Antibody Fv variants against a bacterial thioesterase domain-containing protein

A loop arginine of the target, a bacterial thioesterase domain-containing protein, meets all three heavy-chain CDRs of the antibody Fv examined here. All structures and binding effects are model predictions, and experiments might show otherwise.

Target sequence: MISHDHLVKIYYKDVDQMGIVYYSRYLEYFEASRTELLASIGLGVTDIEKNGIILPVISSHCEYSRGAKFEQKITVRSKISSIPRSRLHIDYYVFLNNEREILVSGYTEHAFINDKGVAVRAPKMILDCFRQEGLVAIGK

Starting Fv: VH: QVQLVQSGAEVKKPGASVKVSCKASGYTFTDYQINWVRQAPGQGLEWMGDIDDDPRDTQYDKKFQGRVTMTRDTSISTAYMELSRLRSDDTAVYYCARSNDYTDYEDESIVWGQGTTVTVSS VL: DIQMTQSPSFLSASVGDRVTITCRASQGIYDYLAWYQQKPEKAPKRLIYAASNLQSGVPSRFSGSGSGTEFTLTISSLQPEDFATYYCQQNYMVVDTFGQGTKLEIK

Here is the predicted structure of the unmutated complex.
């Protein structure tokens, strides 16, 4: 598997009236973490678009166990555990820095869409990026 | 050696269901997809769908959507294809076949089951 | 949905002949195309993957070409064991599609 840790400091703009991060903010933190993860393996937005592919979110999920508060520092971990076929699944784990307890967990699912708006299998160039990082295809 | 062994021939009446099994051996079952392909007598190959370790990545041809369910039991390395509301034109040989994401791009052997004959008659 | 259309549907030829079978996709599929051979009462066998790559163990008289929407399978010198039905298959879309098949009989 491959993963990336995105660090976030919580500011007033992130917090709701209950004094904790507003639930939808975590989707923004997920987006930042996965964008950095994919870029780190050669799959930046520009690289994917050069191949005529976009990667829209088709579903998302969050489980909220504990809120993060103003001025806390959190780690947003994105994780890809397997090479995709028709969908890219990314898991997320949010925890306070230097702690192991998960505050929020979730996932996103992405389709591969070509320049005609059609769902296709993951292109070979994308699969090769995962293989080059030592992420095993099905069979390891 | 890699093998896919399918369940035996079935005779069914119209309106019934059939569940064909495909038992895998000689490889790590969860590392590959299982495809289902059928062939009616004297007809061509017809792709029905596939399944892998993520059930959200299961795909069915529209022709079978709503009548087919593909499942698997990883504890016994077995895939299943269930087809409901059977009609006489569902009479066919049903094959399972193993693939992964690189099978289409590389010289990797595709392993097929022996086929399961399903006959639907009144 | 992508439609895969083969021609001819039926072909009769002599041993030693050069045989060409064509496959047309209803929209572009780049090189995501395979060719299969099937003999009576047997599971299909892949001959060609990615439009033009020969599977190991397949005789060199078989070759594939094409990209986009037009593809061909060629048998350069037909042998008696080549009597079979041939299918193209696209694997570009999340849902695979086979052509209707070409039955090859040897005179």

Numbering is sequential along each chain and follows no antibody scheme. Each mutant is built on and compared with the reference, the best design so far.

Mutant 1 carries heavy-chain D101→Y in CDR-H3, where the aspartate rests against target R85. Placed in the starting Fv, the edit is predicted to shift binding favorably, and it is kept. Tyrosine touches the same arginine, and its ring probably offers that long side chain a broader surface.

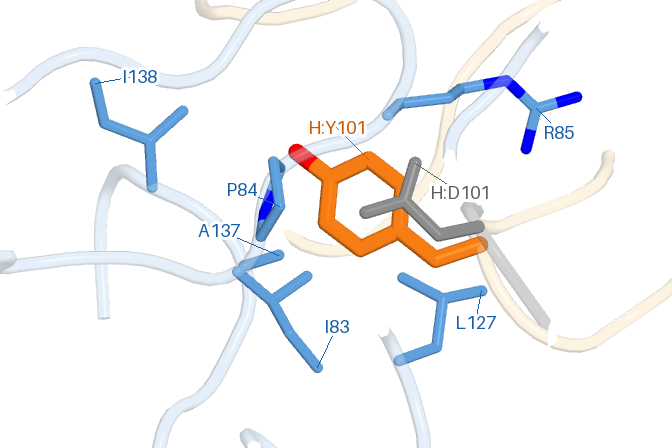
Heavy-chain D101→Y near target I83, R85 and I138, with the old side chain gray, the new one orange and target residues blue. Each close-up shows one of several predicted models, with close polar atoms joined by dashes; only those that persist from model to model count as bonds in the text.

Mutant 2 carries light-chain D96→L in CDR-L3, where the aspartate forms a salt bridge with target R121. Predicted binding shows essentially no change from the reference, which stands. Leucine lies against R121, so nonpolar contact may make up for the missing charge pair.

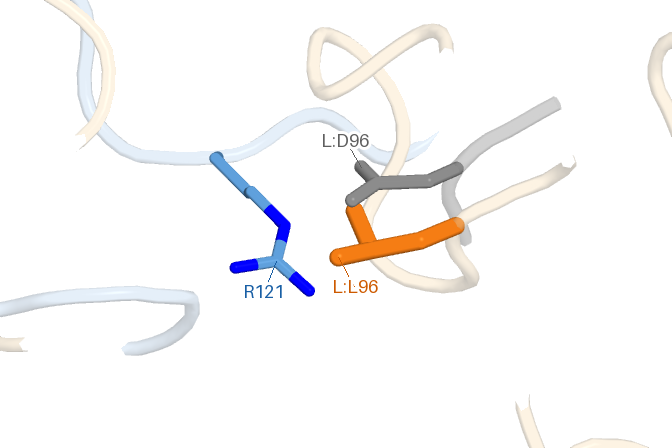
Light-chain D96→L beside target R121.

Mutant 3 carries heavy-chain R56→F in CDR-H2. The arginine touches target H89 and E109, with a hydrogen bond to the first and a salt bridge to the second. The change is probably neutral for modelled binding and is not kept. Phenylalanine still touches E109 and its backbone bonds to target R87, suggesting that the arginine's polar contacts are replaceable.

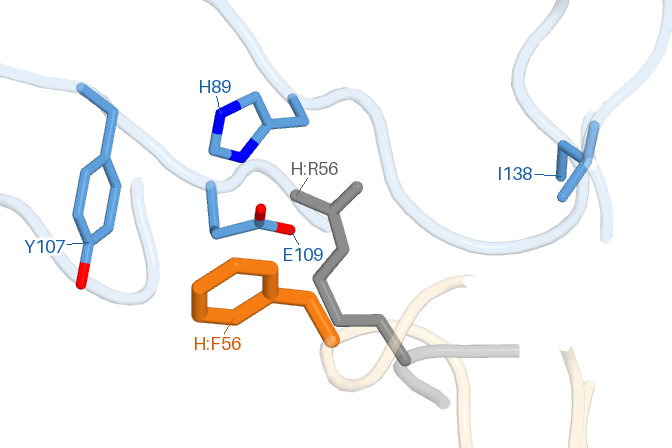
Heavy-chain R56→F with target H89, Y107, E109 and I138.

Mutant 4 combines heavy-chain R56→Y, again at the arginine facing target H89 and E109, with light-chain Y92→G. This CDR-L3 tyrosine touches target V120 and hydrogen-bonds to N114 and, backbone to backbone, to R121. Together the edits leave predicted binding about where it was, and neither is kept. The new tyrosine meets target R87, glycine preserves the backbone bond, and heavy-chain Y101 gains contacts with target S86 and R121. The light-chain ring may be dispensable, or gains may offset its loss.

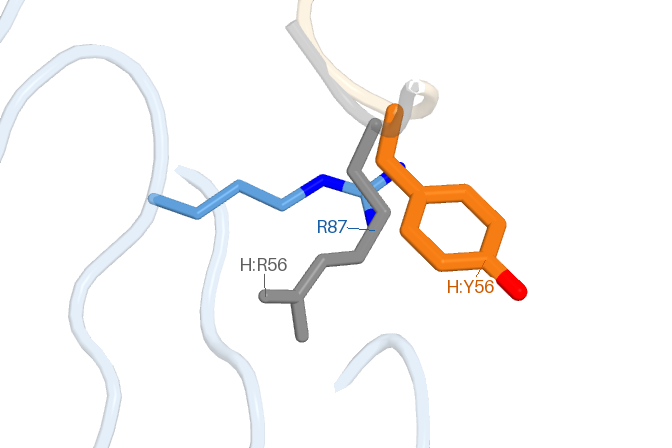
Heavy-chain R56→Y near target R87, with the old binder superimposed on the new pose.

Mutant 5 carries heavy-chain Y101→W, replacing the ring that lies against target R85. Computed binding is level with the reference, so tyrosine stays. Tryptophan reaches target I83, A137 and I138 as well as R85, but the wider contact apparently adds little.

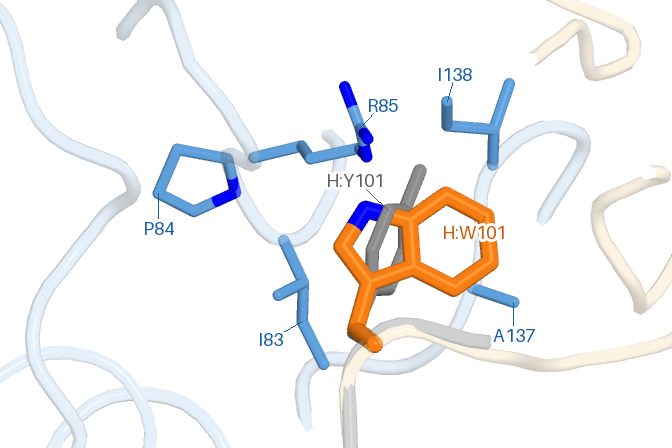
Heavy-chain Y101→W with target I83, R85, A137 and I138.

Mutant 6 pairs light-chain M93→Q and V95→T in CDR-L3. The methionine touches target V118 and bonds through its backbone to R121, while the valine has no persistent target partner. By prediction this is probably a better binder, and both edits are kept. Contacts at the edited positions are unchanged. Elsewhere, heavy-chain Y101 gains target S86 and R121, and heavy-chain R56 leaves target H89. The contacts do not clearly explain the result, and neither edit can be credited alone.

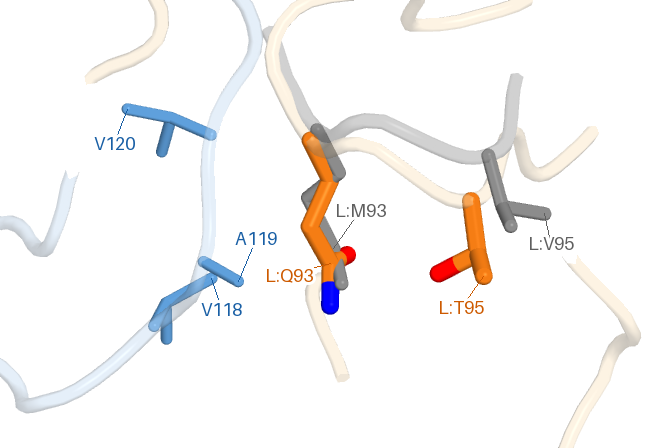
Light-chain M93→Q and V95→T with target V118, A119 and V120.

Mutant 7 carries heavy-chain Y101→L, where the tyrosine now touches and hydrogen-bonds to target R85, S86 and R121. The edit leaves predicted binding roughly unchanged and is set aside. Leucine retains only the R85 contact, and several CDR-H2 contacts rearrange. Since tyrosine, tryptophan and leucine fare alike, the position seems to need uncharged bulk more than a particular ring or bond.

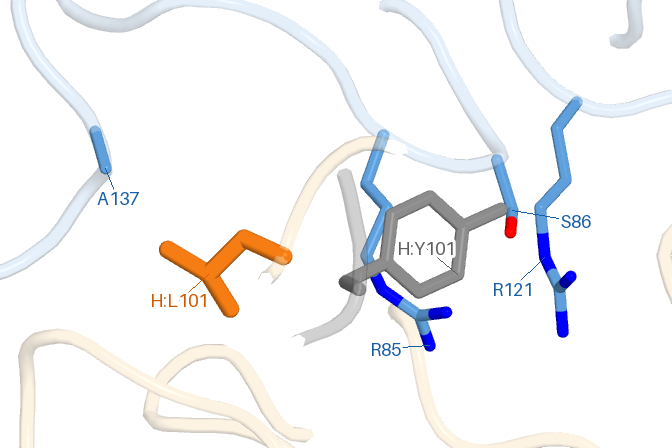
Heavy-chain Y101→L with target R85, S86, R121 and A137.

Mutant 8 carries heavy-chain D52→G in CDR-H2, at an aspartate salt-bridged to target R85. It is a predicted improvement on the reference and replaces it. Glycine only grazes R85, which gains a hydrogen bond from heavy-chain Q33 and exchanges a salt bridge with heavy-chain D53 for one with heavy-chain D50. Thinning this acidic cluster may let the arginine settle among better-placed partners.

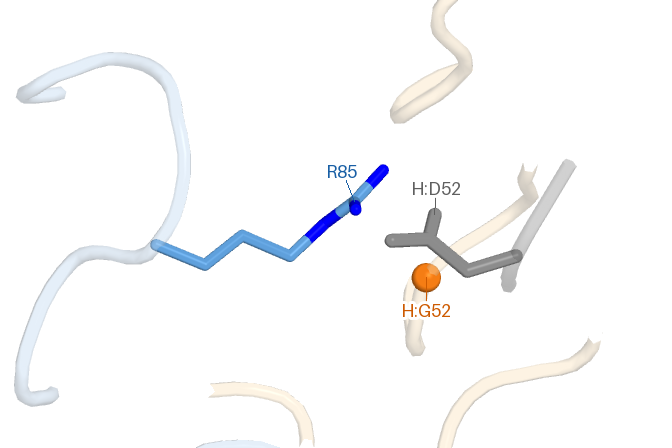
Heavy-chain D52→G beside target R85.

Mutant 9 carries heavy-chain D104→P in CDR-H3. The aspartate lies against target K124 and L127 and pairs with R131, although the like-charged D128 is close. The model indicates a probably worse binder, and the reference stands. Proline touches target R121 instead, the pose shifts, and heavy-chain T30 and Q33 lose their hydrogen bonds to the target. Both the lost charge pair and a stiffer backbone could contribute.

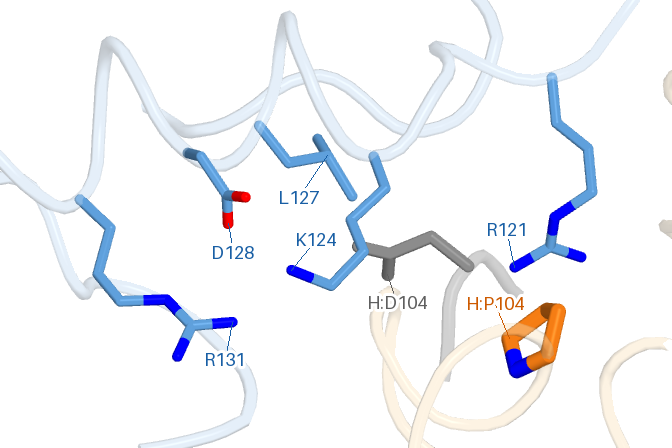
Heavy-chain D104→P with target R121, K124, L127, D128 and R131.

Mutant 10 pairs heavy-chain D57→Q and Q59→L in CDR-H2. The aspartate holds target R85 through packing, a salt bridge and a backbone hydrogen bond, and the glutamine touches target S86. The edits shift predicted binding unfavorably and are dropped. The new glutamine bonds to the target backbone at S86 and R87 and touches I138, while leucine makes only marginal contact. Losing an acidic partner of R85 is a plausible cause, though neither edit is tested alone.

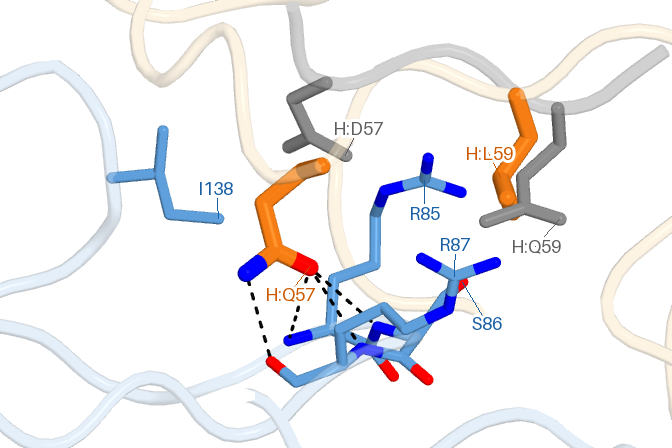
Heavy-chain D57→Q and Q59→L with target R85, S86, R87 and I138.

Mutant 11 carries light-chain V94→S in CDR-L3. The valine sits among target S86, A119, V120 and R121, sharing a backbone hydrogen bond with A119. Computed binding regresses from the reference, so valine stays. Serine keeps that bond but packs only against V120, which suggests that the branched nonpolar side chain usefully fills this space.

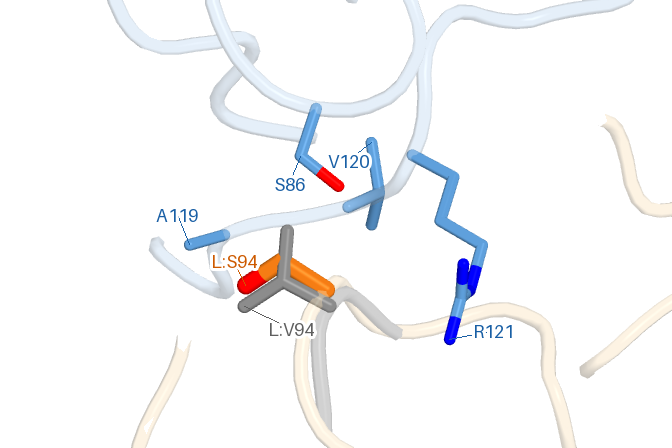
Light-chain V94→S with target S86, A119, V120 and R121.

Mutant 12 combines heavy-chain D104→P and light-chain V94→P, replacing the aspartate paired with target R131 and the valine bonded to target A119. It is expected to be a far worse binder and is discarded. The heavy-chain proline again meets target R121. The light-chain proline contacts target R85, S86 and V120 but, having no amide hydrogen, loses the A119 bond. The drop exceeds that of mutant 9, implying a further cost from the light-chain edit in this background.

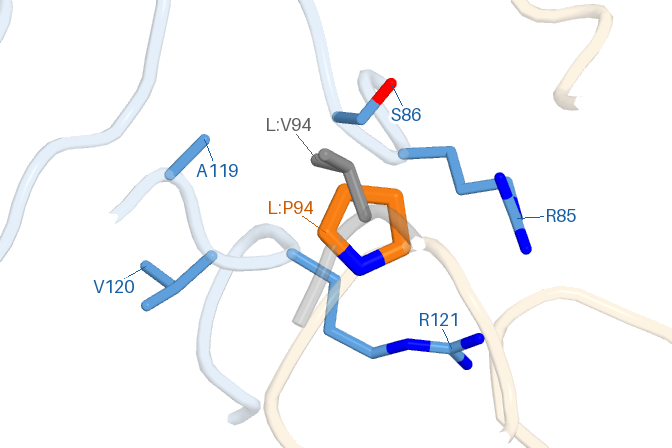
Light-chain V94→P with target R85, S86, A119, V120 and R121.

Mutant 13 carries heavy-chain Q33→H in CDR-H1, where the glutamine hydrogen-bonds to target R85. Placed in the reference, the edit shifts modelled binding unfavorably, and it is not kept. Histidine touches R85 without that bond, the pose moves, and heavy-chain T30 and D31 release target G139 and K140. The rigid ring probably cannot reproduce the amide's bonding geometry.

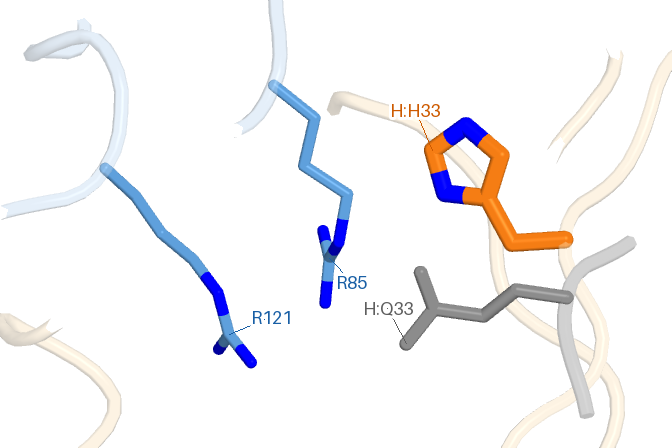
Heavy-chain Q33→H with target R85 and R121.

Mutant 14 carries heavy-chain Y102→V in CDR-H3. The tyrosine lies among target I83, P84, R85, L127, A137 and I138 and bonds to the backbones of I83 and I138. The prediction is a large regression from the reference, which is retained. Valine merely skims this largely nonpolar patch, and contacts with target G139 and K140 are lost elsewhere. It is probably too short to fill the space, and it has no hydroxyl for bonding.

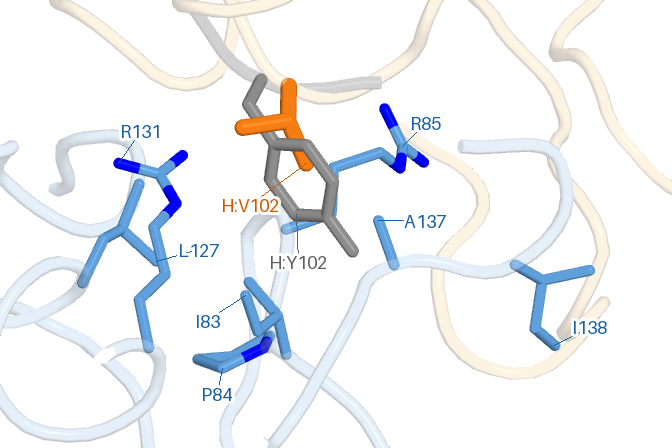
Heavy-chain Y102→V with target I83, P84, L127, A137 and I138.

The best design is mutant 8, which carries heavy-chain D52→G and D101→Y with light-chain M93→Q and V95→T. It is predicted to bind far better than the starting Fv, and its interface is modelled with confidence.

Final Fv: VH: QVQLVQSGAEVKKPGASVKVSCKASGYTFTDYQINWVRQAPGQGLEWMGDIGDDPRDTQYDKKFQGRVTMTRDTSISTAYMELSRLRSDDTAVYYCARSNYYTDYEDESIVWGQGTTVTVSS VL: DIQMTQSPSFLSASVGDRVTITCRASQGIYDYLAWYQQKPEKAPKRLIYAASNLQSGVPSRFSGSGSGTEFTLTISSLQPEDFATYYCQQNYQVTDTFGQGTKLEIK

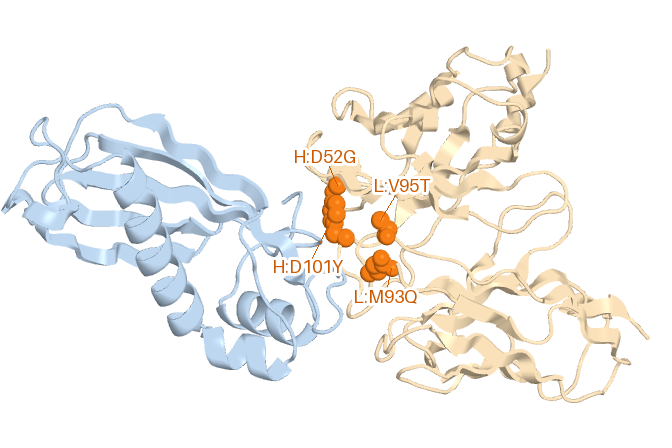
The final complex, with the target pale blue, the binder pale orange and side chains that differ from the start as orange spheres.

The predictions favor a binder that surrounds target R85 and fills the nonpolar patch beside it. On the heavy chain, this means tyrosine at 102 for packing and hydrogen bonding, a bulky uncharged residue at 101, and glutamine at 33. Placement of acidic groups appears to matter more than their number: heavy-chain D50 and D57 pair with R85, yet glycine is preferred to aspartate at heavy-chain 52. Aspartate at heavy-chain 104, facing target R131, is preferred to proline.

On the light chain, the predictions favor valine at 94, packed against the target loop around A119 with its backbone bond intact, and glutamine at 93 together with threonine at 95. Heavy-chain 56 and light-chain 96 tolerate the replacements tried, as does light-chain 92 within a paired edit. The changes to avoid are a small side chain at heavy-chain 102, histidine at heavy-chain 33, proline at heavy-chain 104, the heavy-chain D57→Q and Q59→L pair, and serine or proline at light-chain 94.